# Interface edits in a minibinder designed against HypA

The starting design is a 74-residue helical minibinder that rests its second and fourth helices against loops and a short stretch of strand in the target, the hydrogenase maturation factor HypA from Gammaproteobacteria. All structures and binding outcomes described here are computed predictions, and none is an experimental measurement.

Target sequence: MHELSLCQSLVRQASRVATEHGARHIRRITVHIGQLSGVEPDLMQHAFPFASRGTPAEGAHLEMTLCPVRVYCPQCNRDSEVAANRLNCPHCGHWQTLLSGGEELLLASIDLDAPKPAHKAAQSPTSSPH

Starting binder sequence: SPERDREVRREAEEFFRRILNPESQEDLERILAEARRYLEREGPDVAPIFREVFAADRAAHARLFVILKELGQN

Modelled complex:
């Protein structure tokens, strides 16, 4: 499944960031998904628990922001939201516009638990190096 | 077949060239409708060749993506 592979890649990236910041758990992963990306949000949501199992991302909330198609019109110098099947400038009708949004598949942010403060070693029963 | 693949590629390149150089909005819409009919008639086997050809221009590739999605070939 394409979405499962994407979730695994996102989880690996998020886990690396969490480890680098000394966090043991990721609270939330935010992904931007464009209408032109070919990714199905519902399938990603279903794959995420499987992909995140046994990682710092287990139990994290996967938040997906759906990004509209946007174009820049070189005649109007405007950036506008448009329908995916009509890329014309909505202000002047110019058909040779430039895509400026809608292709996103992006790990936008990761919310981590705060790193735990150091404790005296005698009171800390475990550490889990990777 | 290699002969069919070469023919499909020529057609894809012709559609791509026309989509990049339409005479008007109405001409662009006509070209896209022609491409849609071709893709619908030929079936999903030709879509990879079209994706490869159209990848050279982001907007053209986006237009192809929408056509393929509407045909259930994405």
């Amino acid at each position: 499944m394409h979405e499962l592979s994407l979730c695994q890649s996102l989880v690996r990236q998020a886990s690396r960031v969490a480890t680098e910041h000394g966090a043991r758990h990721i609270r939330r992963i935010t992904v931007h998904i464009g209408q032109l990306s070919g990714v199905e949000p519902d399938l990603m949501q279903h794959a995420f628990p499987f992909a995140s199992r046994g990682t710092p991302a287990e139990g994290a909330h996967l938040e997906m922001t759906l990004c509209p198609v946007r174009v820049y019109c070189p005649q109007c110098n405007r950036d506008s939201e448009v329908a995916a099947n009509r890329l014309n400038c909505p202000h002047c009708g110019h058909w040779q516009t430039l895509l400026s949004g809608g292709e996103e598949l992006l790990l936008a942010s990761i919310d981590l638990d705060a790193p735990k403060p150091a404790h005296k070693a005698a009171q800390s029963p475990t550490s889990s190096p990777h | 077949s290699p002969e069919r693949d070469r023919e499909v590629r020529r057609e894809a390149e012709e559609f791509f060239r026309r989509i990049l150089n339409p005479e008007s909005q109405e001409d662009l819409e006509r070209i896209l409708a022609e491409a849609r009919r071709y893709l619908e008639r030929e079936g999903p086997d030709v879509a990879p060749i079209f994706r490869e050809v159209f990848a050279a221009d982001r907007a053209a590739h986006a237009r192809l993506f929408v056509i393929l999605k509407e045909l259930g070939q994405n």

On binder helix 4, Arg58 lies against target Leu99, hydrogen-bonds to its backbone and forms a salt bridge with target Glu103. Further along, binder Ala62 and Phe65 meet target Leu36, with Phe65 also covering target Gly38. Binder Arg63 leans on target Leu87, and binder Val66 on target Ala84 and Asn85.

A second patch centres on target Trp95, which is contacted by the binder's loop residue Pro22 and by Gln25 and Leu28 of helix 2. Gln25 also hydrogen-bonds to target Asn88, while binder Glu29 forms a salt bridge with target Arg86. All edits below are to the binder.

## 1. Gln25→Leu and Ala62→Tyr

The binder with Gln25→Leu and Ala62→Tyr is predicted to be a far weaker hit than the running best, here the starting design. It cannot be placed reliably on the target, so any explanation is an inference from the old contacts. Leucine cannot keep the side-chain hydrogen bond to target Asn88, and tyrosine may be too large for the space beside target Leu36. Neither edit is kept.

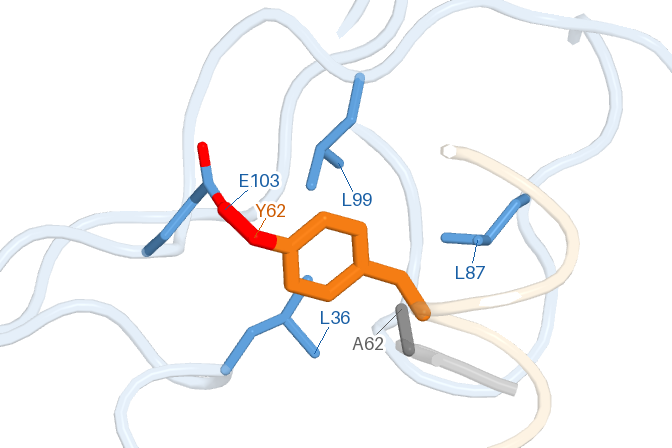
Ala62→Tyr near target Leu36, Leu87, Leu99 and Glu103, with the old side chain in gray, the new one in orange and target residues in blue. These views use one predicted model apiece and draw its polar contacts as dashes; only those that persist from model to model count as bonds in the text.

## 2. Gln25→Ala, Arg58→Lys, Ala62→Leu and Phe65→Lys

For this binder, combining Gln25→Ala, Arg58→Lys, Ala62→Leu and Phe65→Lys greatly hinders predicted binding. No dependable complex emerges. Alanine lacks the amide that reaches target Asn88, lysine may not reproduce arginine's bonding to target Leu99 and Glu103, and the remaining edits bring bulk and charge to the nonpolar target Leu36. These possible costs cannot be separated, and the starting design stays.

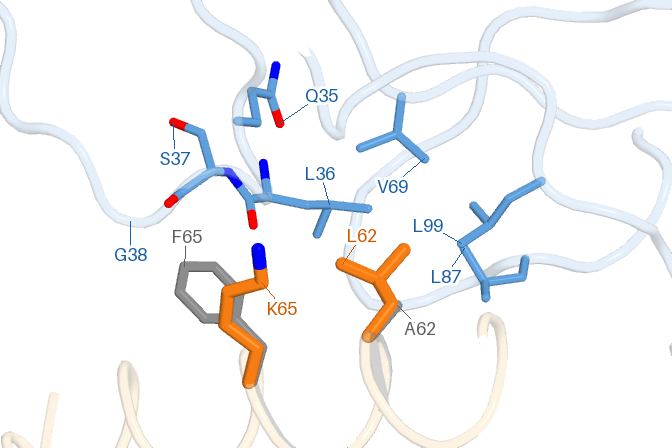
Ala62→Leu and Phe65→Lys, laid onto the earlier design's pose, near target Leu36, Gly38, Leu87 and Leu99.

## 3. Gln25→Thr, Leu28→Trp, Ala59→Phe and Phe65→Val

The variant with Gln25→Thr, Leu28→Trp, Ala59→Phe and Phe65→Val is modelled to engage the target much less strongly than the running best. Its position on the target is uncertain. Large rings at 28 and 59 may crowd target Trp95 and the Leu87/Leu99 surface, respectively, while the shorter residues at 25 and 65 may fail to reach target Asn88 and Gly38. The set is discarded.

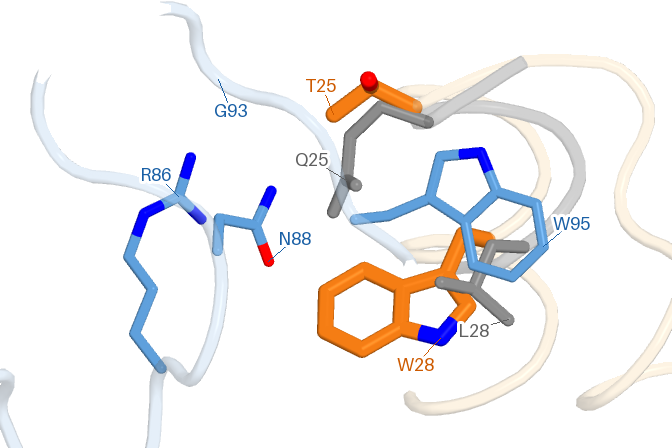
Gln25→Thr and Leu28→Trp near target Arg86, Asn88, Gly93 and Trp95.

## 4. Lys69→Arg

Carrying Lys69→Arg, the binder is expected to bind much like the running best. The lysine, on helix 4, has no lasting contact with the target, and arginine only grazes target Gln35. Exchanging one positive side chain for another at the rim plausibly changes little. Lys69 stays.

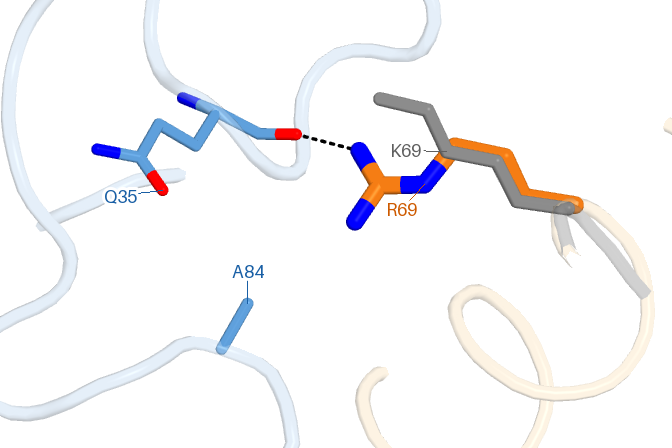
Lys69→Arg near target Gln35 and Ala84.

## 5. Ala59→Val and His61→Arg

For the variant with Ala59→Val and His61→Arg, the predicted strength of binding grows. Both positions are on helix 4. Ala59 brushes target Leu87 and Leu99, and valine extends this light contact to target Thr97. His61 has no steady partner, whereas the longer, positively charged Arg61 forms a salt bridge with target Glu103. That bridge is the likelier source of the gain, though neither edit is tested alone. Both are carried forward in the new running best.

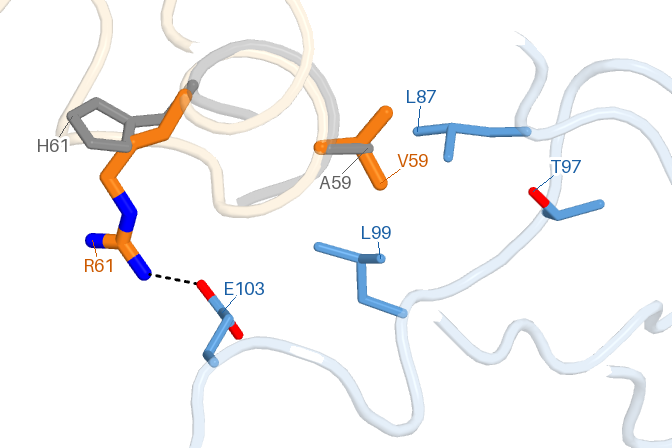
Ala59→Val and His61→Arg near target Leu87, Thr97, Leu99 and Glu103.

## 6. Arg61→Ser and Val66→Leu

The binder with Arg61→Ser and Val66→Leu is computed to be a much weaker hit than the running best. The prediction does not settle on a binding arrangement. Serine cannot form the salt bridge to target Glu103, and leucine may fit less well than valine against target Ala84 and Asn85. Either or both could contribute, and neither is kept.

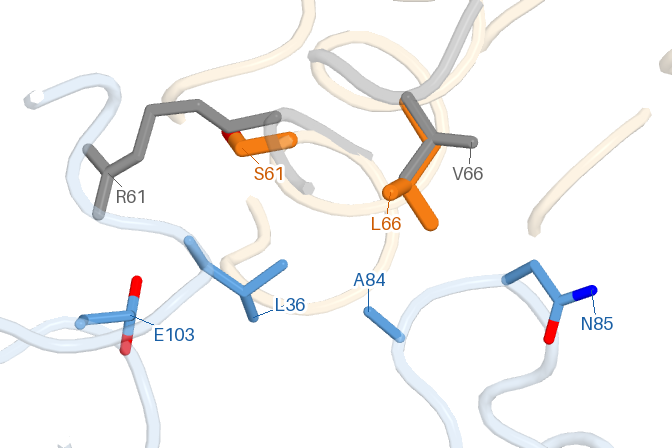
Val66→Leu and Arg61→Ser near target Leu36, Ala84, Asn85 and Glu103.

## 7. Gln25→Leu and Phe65→Arg

For this binder, Gln25→Leu with Phe65→Arg is predicted to hinder binding severely. The resulting complex is too uncertain to show new contacts. Leucine gives up the polar group that bonds to target Asn88. Arginine puts a charge where a flat ring covers target Leu36 and Gly38, a surface that probably offers little compensation for stripping water from it. The running best is unchanged.

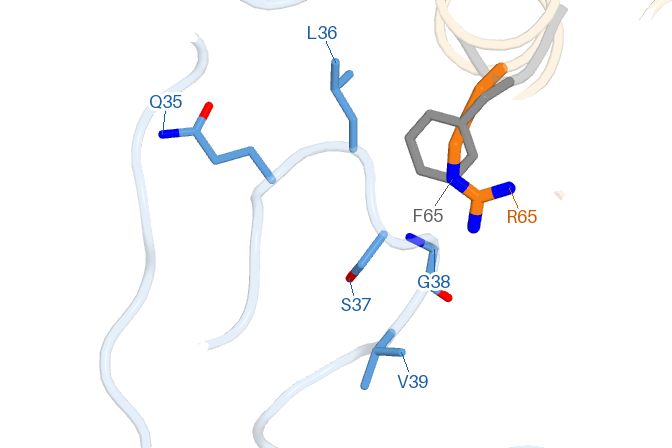
Phe65→Arg near target Gln35, Leu36, Ser37, Gly38 and Val39.

## 8. Gln25→Glu

The Gln25→Glu variant is predicted to engage the target more strongly than the running best. Glutamate has nearly the shape of glutamine and preserves both the hydrogen bond to target Asn88 and the contact with target Trp95. Since the partners are the same, the gain presumably comes from the negative charge, which may strengthen the hydrogen bond and complement the nearby target Arg86. Glu25 joins the running best.

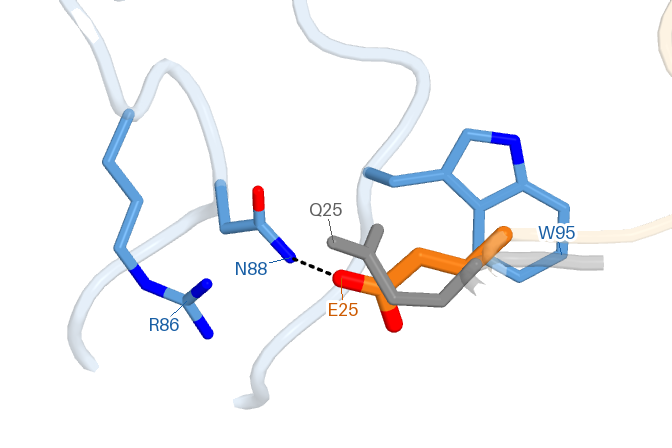
Gln25→Glu near target Arg86, Asn88 and Trp95.

## 9. Pro22→Val and Val66→Leu

Carrying Pro22→Val and Val66→Leu, the binder is modelled to bind worse than the running best. By this stage Pro22 only skims target Trp95 and Gln96, and valine sits more fully against Trp95. Leu66 meets target Ala84 and Asn85 just as Val66 does. The contacts do not explain the loss, and both edits are dropped.

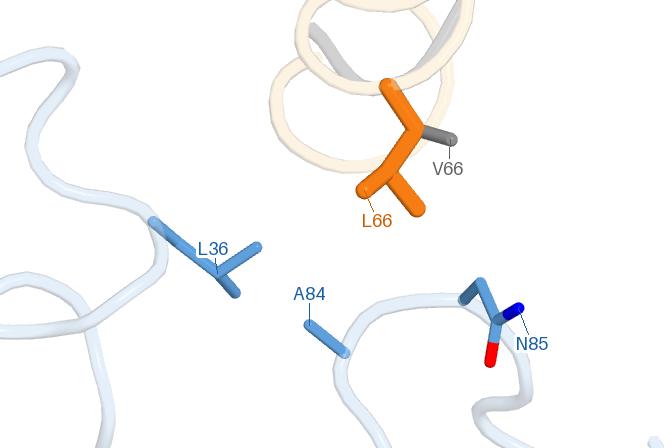
Val66→Leu near target Leu36, Ala84 and Asn85.

## 10. Glu14→Arg

For the Glu14→Arg variant, the computed strength of binding persists at about the level of the running best. Neither side chain at this helix 1 position makes sustained contact with the target, which probably explains why even a charge reversal is tolerated. The edit is not adopted.

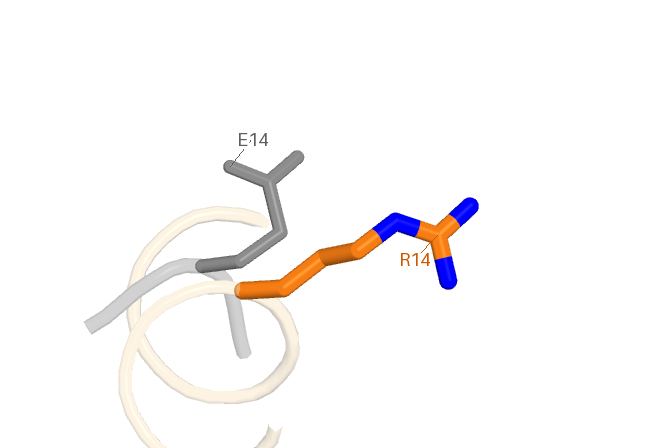
Glu14→Arg, with no target residue close enough to be drawn.

## 11. Phe65→Met

The binder with Phe65→Met is predicted to be a hit comparable to the running best. Methionine covers target Leu36 and Gly38 as phenylalanine does, suggesting that a sizeable nonpolar side chain suffices without an aromatic ring. Binder Arg61 also gains a hydrogen bond to the backbone of target Leu36, with no evident net benefit. Phe65 is retained.

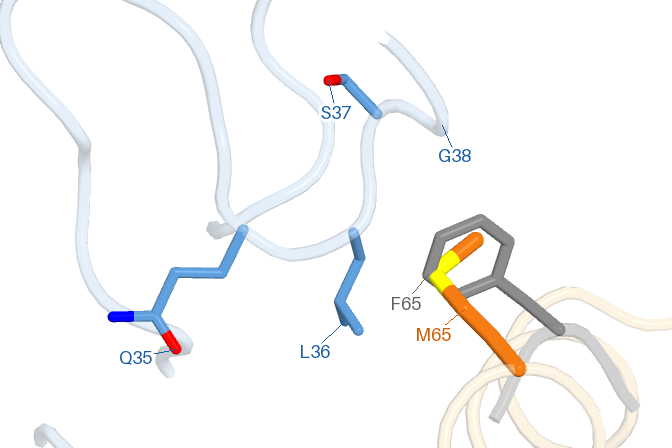
Phe65→Met near target Gln35, Leu36, Ser37 and Gly38.

## 12. Glu25→Arg

For this binder, Glu25→Arg sharply hinders modelled binding. Arginine still lies against target Trp95, but it loses the hydrogen bond to target Asn88 and brings a positive charge close to target Arg86. Together with round 8, this single edit suggests that the site favors a negatively charged hydrogen-bond acceptor. Glu25 stays.

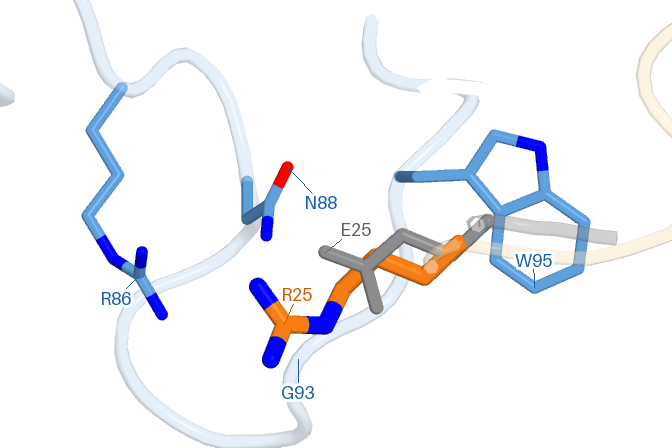
Glu25→Arg near target Arg86, Asn88, Gly93 and Trp95.

## 13. Arg58→Ser and Ala62→Ser

The variant with Arg58→Ser and Ala62→Ser is expected to engage the target far less strongly than the running best. Ser58 loses the backbone hydrogen bond to target Leu99 and the salt bridge to target Glu103, and scarcely reaches either residue. Ser62 trades alanine's close fit against target Leu36 for glancing contacts with Leu36, Leu99 and Glu103. Losing the arginine probably costs more, although the paired edits leave this unproven. Neither is carried forward.

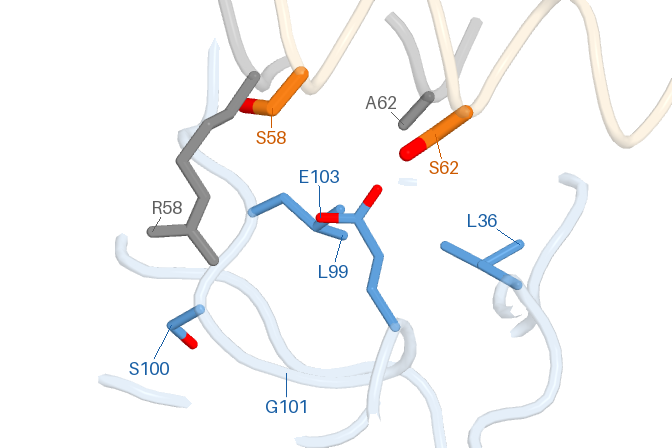
Arg58→Ser and Ala62→Ser near target Leu36, Leu99, Ser100, Gly101 and Glu103.

## 14. Val8→Thr, Pro22→Ala, Ala35→Leu and Val66→Thr

Carrying Val8→Thr, Pro22→Ala, Ala35→Leu and Val66→Thr, the binder is predicted to bind better than the running best. Threonine, similar in shape to valine, keeps position 66 against target Ala84 and Asn85, and its hydroxyl allows a new hydrogen bond to the Ala84 backbone. Ala22 settles onto target Trp95, which proline only brushes. The unedited binder Glu70 also gains a hydrogen bond to target Asn85.

Binder positions 8 and 35 have no stable target contact before or after, though they could act through the fold. The new contacts plausibly account for the gain, but no single edit can be credited. All four enter the running best.

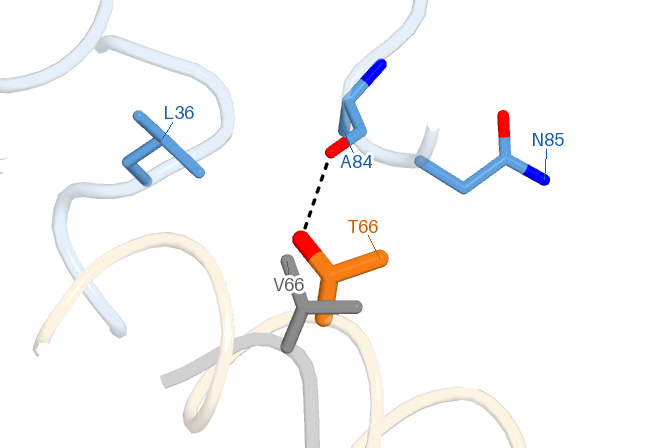
Val66→Thr near target Leu36, Ala84 and Asn85.

## 15. Ala22→Gly and Glu23→Leu

For the variant with Ala22→Gly and Glu23→Leu, the predicted strength of binding shrinks greatly. No trustworthy placement is found. Glycine removes the methyl group resting on target Trp95 and may loosen the binder loop, while leucine replaces a charged residue that has only marginal contact with that ring. Either change might unsettle this patch, and both are discarded.

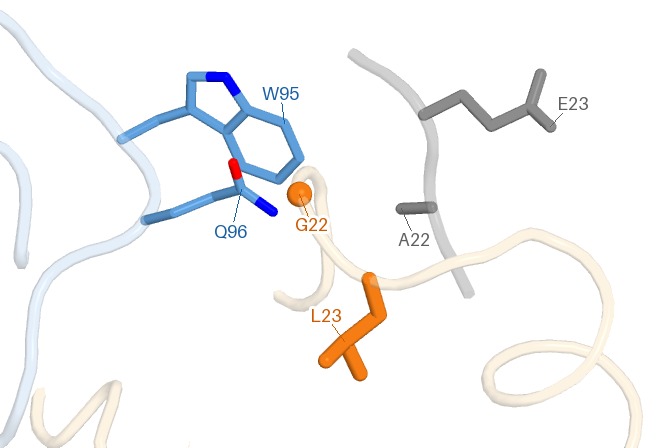
Ala22→Gly and Glu23→Leu, laid onto the earlier design's pose, near target Trp95 and Gln96.

## 16. Ala22→Leu, Arg58→His, Ala62→Glu and Asn74→Met

The binder with Ala22→Leu, Arg58→His, Ala62→Glu and Asn74→Met is modelled as a far weaker hit than the running best. How it would sit on the target is unresolved. Histidine lacks arginine's reach and dependable charge for target Glu103, and Glu62 would place an acid near both that residue and the nonpolar target Leu36. Leu22 adds bulk beside target Trp95, whereas the terminal Asn74 only grazes target Glu40 and seems less likely to matter. None of the edits is kept.

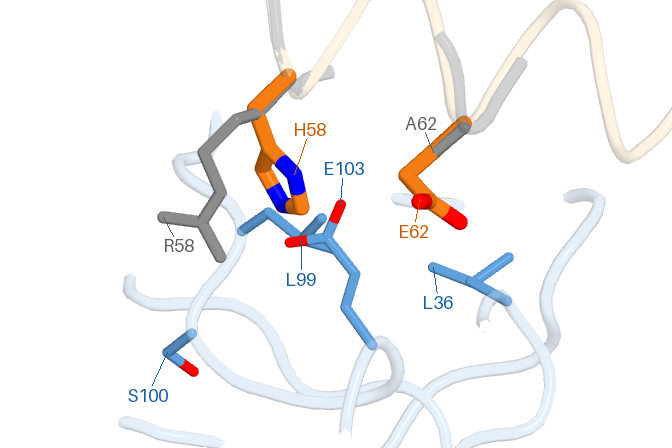
Arg58→His and Ala62→Glu, laid onto the earlier design's pose, near target Leu36, Leu99, Ser100 and Glu103.

## The final design and what HypA favors

The overall best is the design from round 14, which carries Val8→Thr, Pro22→Ala, Gln25→Glu, Ala35→Leu, Ala59→Val, His61→Arg and Val66→Thr. It is predicted to bind far better than the starting design, and its interface is modelled with confidence. In this complex, the salt bridge to target Arg86 comes from binder Glu25, whereas the starting design supplies it from Glu29.

Final binder sequence: SPERDRETRREAEEFFRRILNAESEEDLERILAELRRYLEREGPDVAPIFREVFAADRVARARLFTILKELGQN

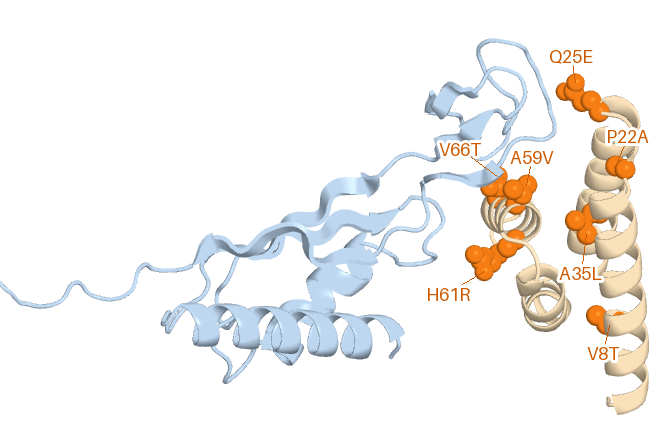
The whole final complex, with the target in pale blue, the binder in pale orange and the side chains that differ from the start as orange spheres.

The predictions favor a binder that complements the charge of each patch. The clearest evidence is at binder position 25, where glutamate serves target Arg86, Asn88 and Trp95 together and outperforms both glutamine and arginine. On helix 4, arginines at 58 and 61 are favored opposite target Glu103, with Arg58 also holding the backbone of target Leu99.

Around these charges, the predictions favor closely fitted side chains. Binder Ala22 and Leu28 flank target Trp95, and binder Arg63 rests on target Leu87. Target Leu36 is suited by a small alanine at binder position 62 and a larger nonpolar residue, phenylalanine or methionine, at 65. The target's Ala84 and Asn85 are met by a compact threonine at 66, supported by binder Glu70.

The predictions argue most directly against a positive charge at binder position 25. With less certainty, because these edits come in combinations, they also argue against replacing the arginines at 58 and 61, adding bulk or polarity at 62, placing a positive or short side chain at 65, using leucine at 66, and putting glycine or a bulkier residue in place of alanine at 22.